# Side-chain swaps in an antibody against a DUF2325 protein

Our target is a DUF2325 domain-containing protein from a Polyangiaceae bacterium.

Target sequence: MSKIVQRNNGSFLEAGMRIAVIGGHDRSEVALGAVARESGHELEFHPGHVGGRGANEIRRIVARADLVVVVTDVNSHGAVNVARGEARKHHHRVVYTKRFGTHQLERLLMAG

Starting antibody Fv, with heavy (HC) and light (LC) chains each numbered sequentially: VH: EVQLVESGGGLIQPGGSLRLSCAASGLTFSKYPMSWVRQAPGKGLEWVSVLSSSGRTNYAGSVKGRFTISRDNSKNTLYLQMNSLRAEDTAVYYCARQFFSTDFYVWGQGTTVTVSS VL: DIQMTQSPSSLSASVGDRVTITCRASQSIDIQLNWYQQKPGKAPKLLIYAASFLESGVPSRFSGSGSGTDFTLTISSLQPEDFATYYCQQVYDLLEWTFGPGTKVDIK

Modelled complex:
């Protein structure tokens, strides 16, 4: 039986969550996905390009997510705005961070 | 459009109790964490308590053991039960949505609690 | 506990002035800092999220910068409606979100 990590500050995730990561380096996608799956979650990654079909792809990924991570160092302001707008429409949790690697994901999964 | 309306404030003597309510429209409480934030006259903002979507709670040290946050999902209403009130609890109490770096910052207009002899 | 400080505690300025307010966290909070404006008798209003991103409907004269422990809010040309108290808030801690003590901006 997997034990849900609980802290006094209310920081735990429900099993089977869909996590959207908007932005960040493409090379991290495989490692991030592996960490999420090991914890019982699914991760969808988008590089944060808004041109062409990119904005609508971001909207779809965010719309079906339970938690949205927006990585600001490598995103355009346009991608940040699209992700924020869609998350706000669906009342999703959003985390903004400069960088997002496996250590940051592990902290997030433990904290909730 | 999301709206939050606080009520239940008033004048109370030290040691008394009050229950604050926050009614929401356009937002389902059970899906999202909700907070109480207070502001004493002439002072800054102080986070008071949070209720997470999963039902977990946390409190500022100054109110822990005296205040209890809860919700009634059928009424889409958040509550703050305040017991053993002290003069320093005098403040405008805001209901707010703010959680885990989430920037959804819908605030009510506040309800005033005055604790004095 | 993450402690937040702000400087200055108050300032007086004229319409058209450039105003800079600083906020410091007791430990690194990444970019997970918000700025709020509050006018007397009203609830706070979000201006800046994630340290530097302007909330929708906020005039472009407002800008934010910083990461880690040191953050600034800048008003490039102060307007009459900008006389208010400004608060920073860390949102790095997951359930204990602390505000700075506020900076009051008064008319000179």
């Amino acid at each position: 039986m997997s034990k849900i990590v609980q802290r006094n500050n209310g920081s735990f995730l429900e099993a089977g969550m869909r996590i959207a990561v908007i932005g960040g380096h493409d090379r991290s996608e495989v490692a991030l996905g592996a960490v999420a799956r090991e914890s019982g979650h699914e991760l969808e990654f988008h590089p944060g390009h808004v041109g062409g079909r990119g904005a609508n792809e971001i909207r779809r990924i965010v719309a079906r997510a339970d938690l949205v991570v927006v990585v600001t160092d490598v995103n355009s302001h346009g991608a940040v705005n699209v992700a924020r707008g869609e998350a706000r429409k669906h009342h999703h949790r959003v985390v903004y961070t400069k960088r997002f690697g496996t250590h940051q994901l592990e902290r997030l999964l433990m904290a909730g | 459009e999301v709206q939050l309306v606080e009520s239940g404030g008033g004048l109370i003597q030290p040691g008394g109790s009050l229950r604050l309510s926050c009614a929401a429209s356009g937002l389902t409480f059970s899906k999202y964490p909700m907070s109480w934030v207070r502001q004493a006259p002439g002072k800054g903002l102080e986070w008071v308590s949070v209720l997470s979507s999963s039902g977990r709670t946390n409190y500022a040290g100054s109110v822990k053991g005296r205040f209890t946050i809860s919700r009634d999902n059928s009424k889409n209403t958040l509550y703050l039960q305040m017991n053993s009130l002290r003069a320093e609890d005098t403040a405008v109490y805001y209901c707010a949505r703010q959680f885990f770096s989430t920037d959804f910052y819908v605030w009510g207009q506040g309800t005033t609690v005055t604790v004095s002899s | 506990d993450i402690q937040m400080t702000q400087s200055p505690s108050s300032l007086s300025a004229s319409v058209g002035d450039r105003v800079t307010i600083t906020c410091r966290a007791s430990q690194s909070i990444d970019i997970q800092l918000n700025w709020y404006q509050q006018k007397p008798g009203k609830a706070p209003k979000l201006l800046i999220y994630a340290a530097s991103f302007l909330e929708s409907g906020v005039p472009s004269r407002f800008s934010g910068s910083g990461s880690g422990t040191d953050f600034t809010l800048t008003i490039s040309s102060l307007q009459p409606e900008d006389f208010a108290t400004y608060y920073c808030q860390q949102v790095y801690d997951l359930l204990e979100w602390t505000f700075g003590p506020g900076t009051k901006v008064d008319i000179k």

Every structure here, and every gain, loss or tie, is computed rather than measured.

## 1. HC F104N / LC L95I

We begin with two swaps. HC Phe104 rests against the target's Ala87, Arg88 and His91, while LC Leu95 makes no lasting contact.

The modelled interface improves, and this pair becomes our baseline. HC Asn104 hydrogen-bonds to His91, LC Ile95 reaches the target's Phe12, and neighbouring LC Leu94 picks up Leu108. Either the polar bond or the added hydrophobic contact could be responsible.

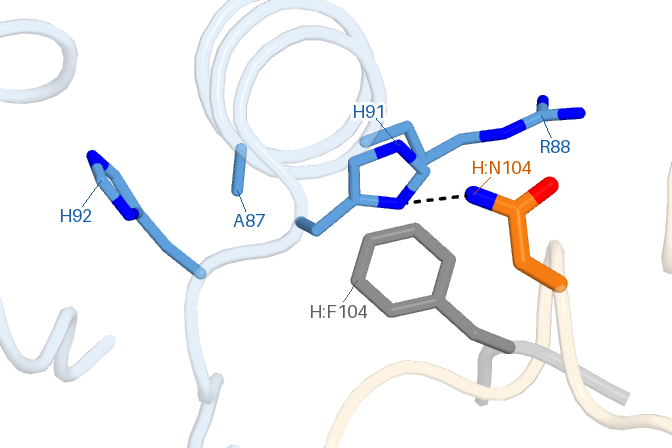
HC F104N near target Ala87, Arg88, His91 and His92, with the old side chain gray, the new one orange and target residues blue. In every panel, a dashed line is a polar contact in that particular model; only those that persist from model to model count as bonds in the text.

## 2. HC K31N / LC D30P

HC Lys31 only grazes the target's Glu14 and Arg93. LC Asp30 sits against Thr97, hydrogen-bonding to it and to the backbone of Lys98.

This candidate scores far below the baseline. No reliable pose emerges, so we have no new contacts to read. Proline cannot replace aspartate's hydrogen bonds and also constrains the loop, a plausible cause, though the HC swap may contribute.

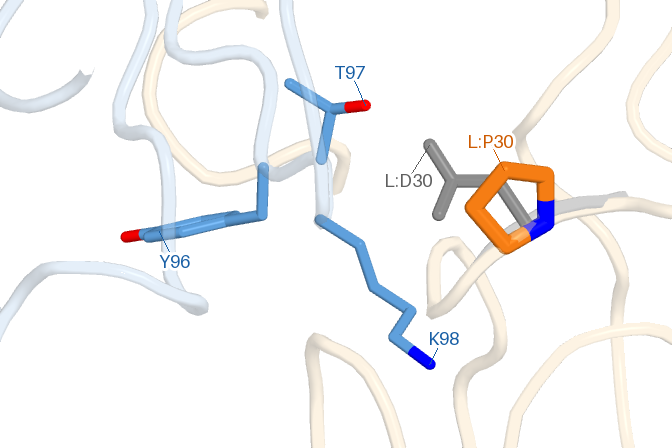
LC D30P, laid onto the earlier design's pose, beside target Tyr96, Thr97 and Lys98.

## 3. HC S54L / LC I95N

Now take HC Ser54, which hydrogen-bonds to the backbone of the target's Ser11, and LC Ile95, which touches Phe12.

Predicted affinity decreases. The pose moves: HC Leu54 lies against Glu14, LC Asn95 against Gly10, and HC Thr102 meets Tyr96. We have removed a hydroxyl from a polar contact and a hydrocarbon from an aromatic one, and either mismatch could hurt.

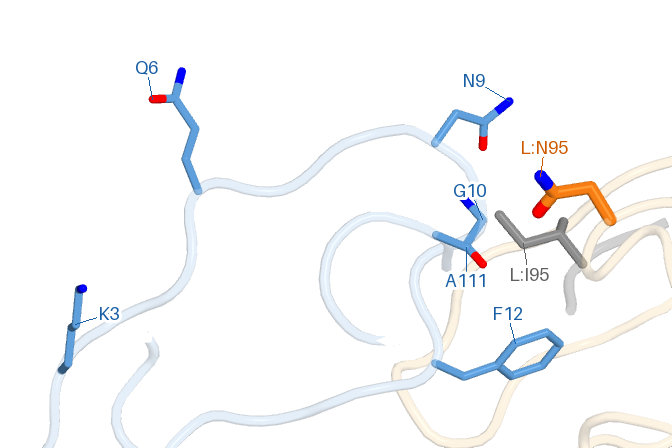
LC I95N with target Lys3, Gln6, Asn9, Gly10, Phe12 and Ala111.

## 4. HC Y32N / HC F99R

Both positions face the target's His91. HC Tyr32 leans on it and bonds to its backbone, whereas HC Phe99 just brushes it.

The result is a predicted loss. HC Asn32 hardly reaches His91. HC Arg99 bonds to the backbones of His91 and His92 and contacts His92 and Arg93, but that puts two positive charges together. Repulsion, along with the smaller side chain at HC 32, may outweigh the new bonds.

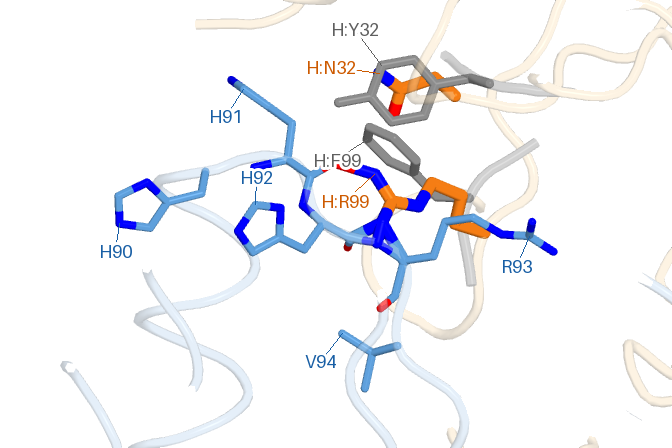
HC F99R and Y32N beside the target stretch from His90 to Val94.

## 5. HC Y32F / LC L94V

Here HC Tyr32, still against the target's His91, loses only its hydroxyl. LC Leu94, touching Phe12, Leu108 and Ala111, is shortened.

Predicted affinity increases, and we carry both swaps forward. HC Phe32 now lies against Arg93, while LC Val94 keeps Phe12 and Ala111 but releases Leu108. A nonpolar ring may suit arginine's long side chain, although we cannot divide the credit between the swaps.

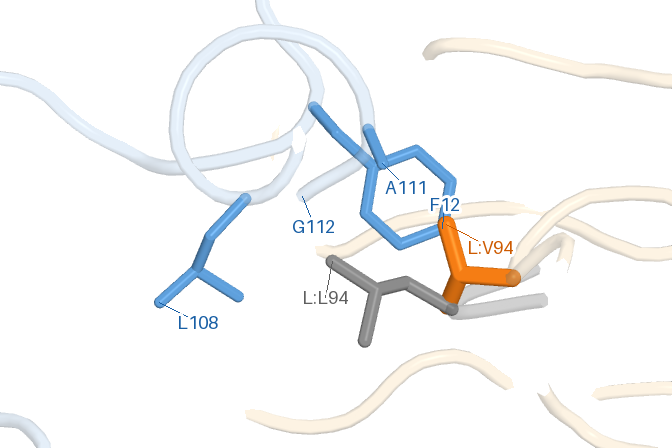
LC L94V among target Phe12, Leu108, Ala111 and Gly112.

## 6. HC S52N / LC Y92G

HC Ser52 touches the target's Phe12 and hydrogen-bonds to its backbone. LC Tyr92 rests on Arg107.

The candidate scores about level with the baseline, which we keep. Neither new residue holds a stable contact, and HC Ser54 loses its bonds to Phe12 too. The contacts don't explain why this costs so little, but they warn us against assuming that every interaction is essential.

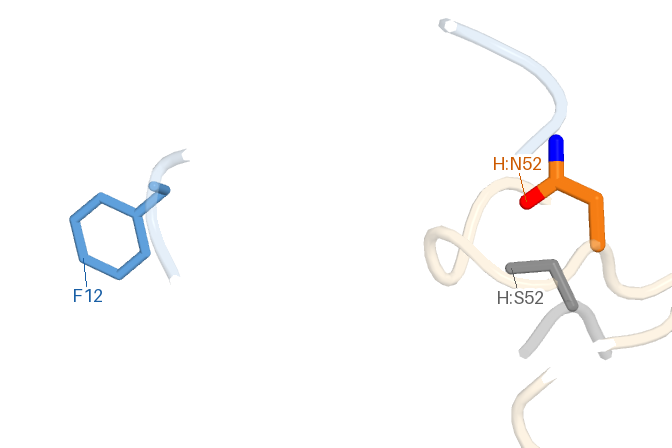
HC S52N next to target Phe12.

## 7. HC S30T

This single swap adds a methyl group to HC Ser30, which has no consistent contact with the target.

Predicted affinity is essentially unchanged, so serine stays. HC Thr30 is equally unengaged, as we might expect for a conservative change away from the binding surface. Elsewhere, LC Asp30 settles against the target's Thr97, without evident benefit.

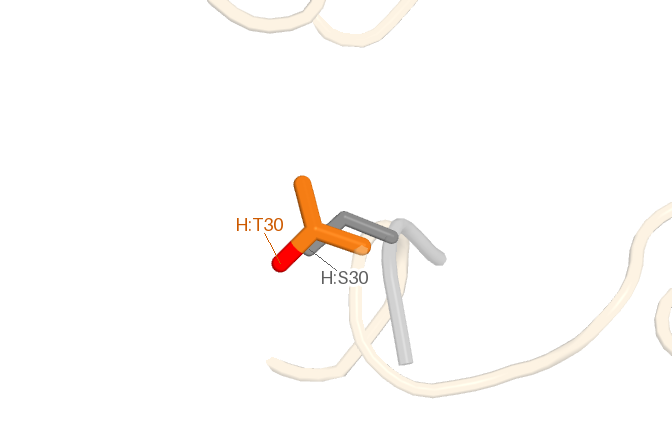
HC S30T, with no target residue near enough to draw.

## 8. HC F100Y / LC Y49W

Next we enlarge two aromatics. HC Phe100 contacts the target's Val95 and Leu108, and framework residue LC Tyr49 contacts Tyr96.

The modelled interface deteriorates. HC Tyr100 keeps Val95 but trades Leu108 for Arg93 and Gly112. LC Trp49 adds Arg84, which also forms a salt bridge with HC Asp103, while LC Phe53 loses Tyr96. Perhaps the hydroxyl suits the hydrophobic patch poorly, or the tryptophan crowds its neighbour.

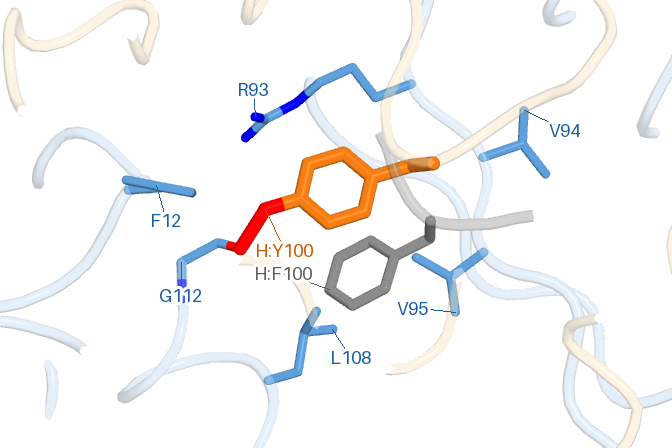
HC F100Y with target Phe12, Arg93, Val94, Val95, Leu108 and Gly112.

## 9. HC D103E / LC V94L

HC Asp103 forms a salt bridge with the target's Arg88. LC Val94, against Phe12 and Ala111, returns to leucine.

We see a large predicted loss. HC Glu103 switches to Arg84 and bonds to Tyr96, while LC Leu94 retains only Ala111. Other contacts appear, but HC Lys31 loses its bond to Arg93, and HC Ser52 and Ser54 lose bonds to Phe12. Leucine was present in earlier baselines, so I suspect the longer acid reshuffles the interface, though it is never tested alone.

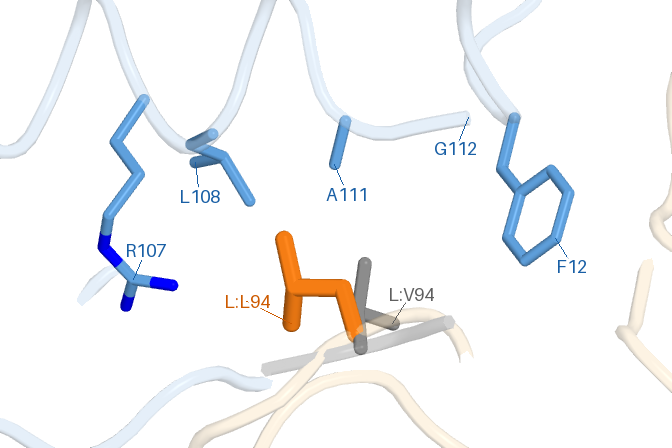
LC V94L beside target Phe12, Arg107, Leu108, Ala111 and Gly112.

## 10. HC G55I / LC D30Y

HC Gly55 has no regular partner on the target. LC Asp30 bonds to Thr97 and the Lys98 backbone, and also lies against Lys98.

Predicted affinity decreases sharply, and the complex cannot be placed with confidence. Both replacements of LC Asp30 have now ended this way, suggesting that a small acid suits this basic patch. But each had a companion swap, and here a branched residue replacing glycine could strain the HC loop.

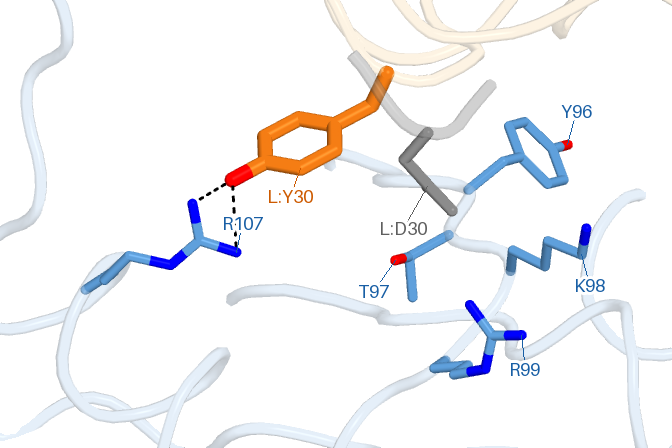
LC D30Y with target Tyr96, Thr97, Lys98, Arg99 and Arg107.

## 11. HC S101N

HC Ser101, in the third HC binding loop, makes only glancing contact with the target's Tyr96.

This candidate scores above the baseline and replaces it. HC Asn101 lies against Tyr96 and hydrogen-bonds to its backbone. LC Asp30 also gains contact with Thr97, while HC Ser54 gives up a backbone bond to Phe12. We can credit this lone swap, probably because the amide reaches a strand that serine barely could.

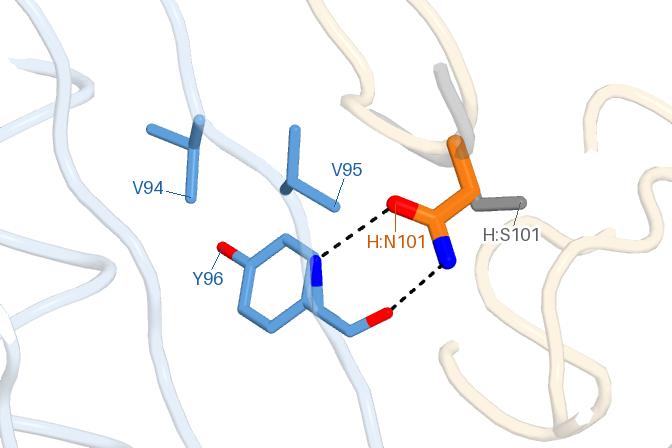
HC S101N alongside target Val94, Val95 and Tyr96.

## 12. HC S52A / HC F99I

HC Ser52 still touches and bonds to the target's Phe12. Notice that HC Phe99, once peripheral, now nestles among Leu13, Leu67, Arg93, Val94 and Val95.

The candidate scores below the baseline, and its pose shifts. HC Ala52 keeps Phe12 without the bond, HC Ile99 disengages, and HC Phe100 and LC Trp97 both leave Phe12. Since losing the serine's bond was tolerated earlier, the likelier cause is that isoleucine cannot fill the ring's place.

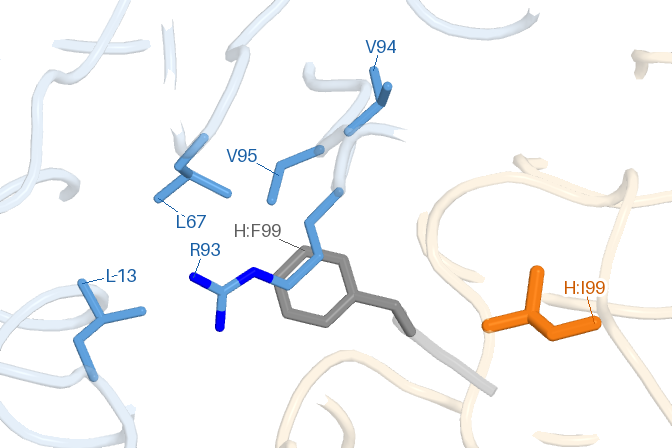
HC F99I with target Leu13, Leu67, Arg93, Val94 and Val95.

## 13. HC F32M

What about a flexible side chain in place of HC Phe32, whose ring rests on the target's Arg93?

The modelled interface holds steady, and we keep phenylalanine. HC Met32 makes the same contact, suggesting that nonpolar bulk is enough here, with or without a ring.

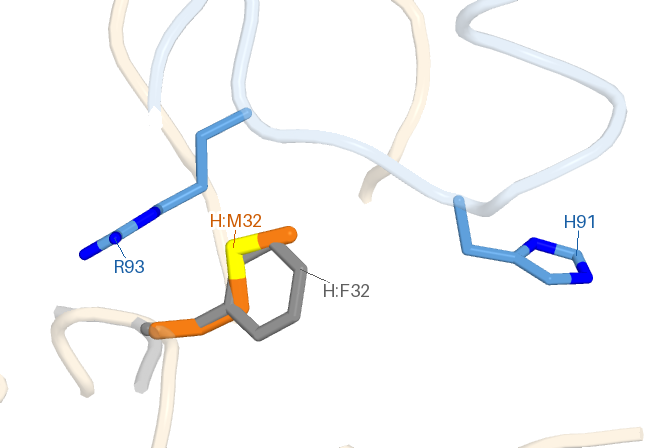
HC F32M near target His91 and Arg93.

## 14. HC S52M / LC F53Q

We return to HC Ser52, bonded to the backbone of the target's Phe12, along with LC Phe53, which covers Arg84 and Tyr96.

The predicted loss is large. LC Gln53 hydrogen-bonds to Arg84 but abandons Tyr96. HC Met52 touches Phe12, as HC Arg56 now does, but HC Pro33, HC Phe100 and LC Trp97 all lose it. Methionine may disrupt that cluster, and glutamine may be a poor substitute for aromatic packing.

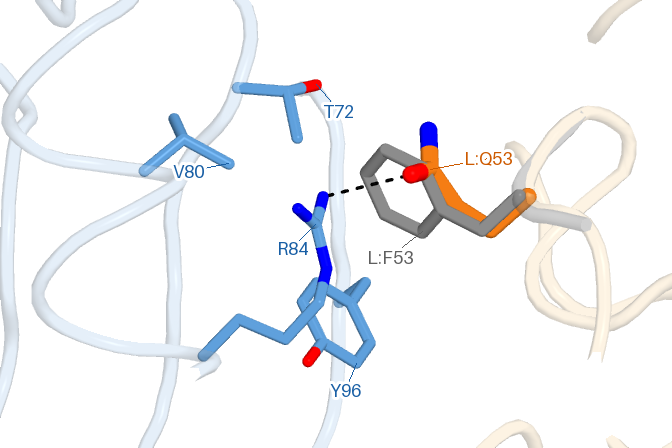
LC F53Q with target Thr72, Val80, Arg84 and Tyr96.

## 15. HC unchanged, LC I31T / LC Y92R

LC Ile31 stretches along the target's Tyr96, Thr97 and Lys98. LC Tyr92 lies on Arg107 and bonds to it through its own backbone.

The modelled interface deteriorates badly. LC Thr31 keeps only Lys98, bonding to its backbone, and LC Arg92 brings positive charge up against Arg107. LC Asp30's contacts thin out, and HC Phe100 leaves Phe12. Glycine was tolerated at LC 92, so repulsion or the lost isoleucine packing seems likelier than the missing ring.

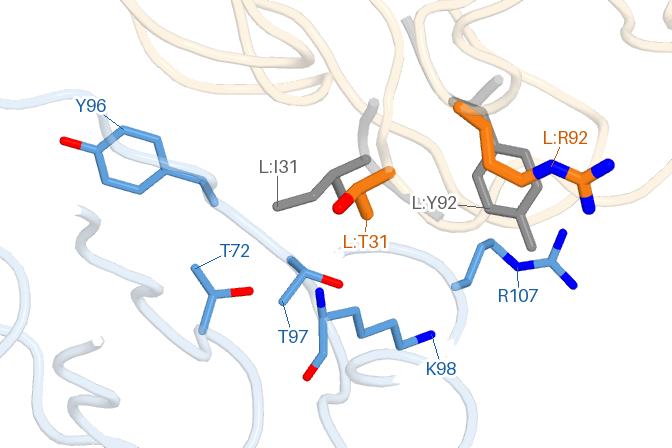
LC I31T and Y92R with target Thr72, Tyr96, Thr97, Lys98 and Arg107.

## What the target wants

Our best design is candidate 11, carrying HC Y32F/S101N/F104N and LC L94V/L95I. It scores far above the start, with a confidently predicted interface.

Final sequence: VH: EVQLVESGGGLIQPGGSLRLSCAASGLTFSKFPMSWVRQAPGKGLEWVSVLSSSGRTNYAGSVKGRFTISRDNSKNTLYLQMNSLRAEDTAVYYCARQFFNTDNYVWGQGTTVTVSS VL: DIQMTQSPSSLSASVGDRVTITCRASQSIDIQLNWYQQKPGKAPKLLIYAASFLESGVPSRFSGSGSGTDFTLTISSLQPEDFATYYCQQVYDVIEWTFGPGTKVDIK

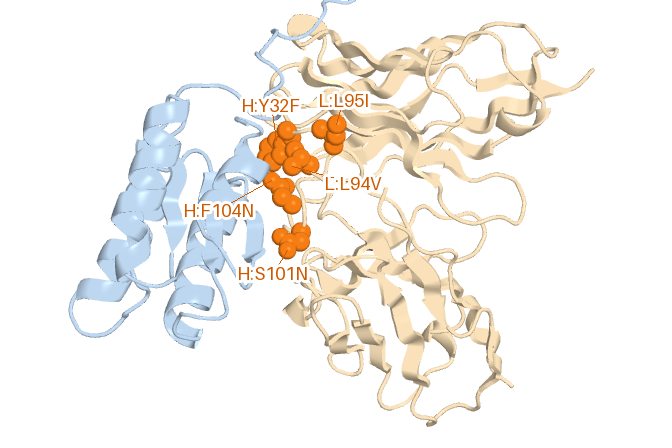
The final complex, with the target pale blue, the binder pale orange and side chains changed from the start as orange spheres.

Most swaps came in pairs, so preferences at individual positions are largely inferences. Along the target's Val94–Lys98 stretch, the predictions favor hydrogen bonding from HC Asn101, our one isolated gain, and from LC Asp30, supported by hydrophobic LC Ile31 and aromatic LC Phe53.

They favor phenylalanines at HC 99 and 100 for the patch around the target's Val95. Its Phe12 suits nonpolar neighbours, including LC Val94, Ile95 and Trp97, with small serines nearby at HC 52 and 54. Arg93 accepts phenylalanine or methionine at HC 32, and Arg88 pairs with a short acid at HC 103. HC Asn104 arrived with a gain but holds no steady contact in the final model.

The predictions argue against positive charge beside the target's Arg93 or Arg107, extra bulk at HC 52, 100 or 103, and giving up established hydrophobic packing for a new hydrogen bond.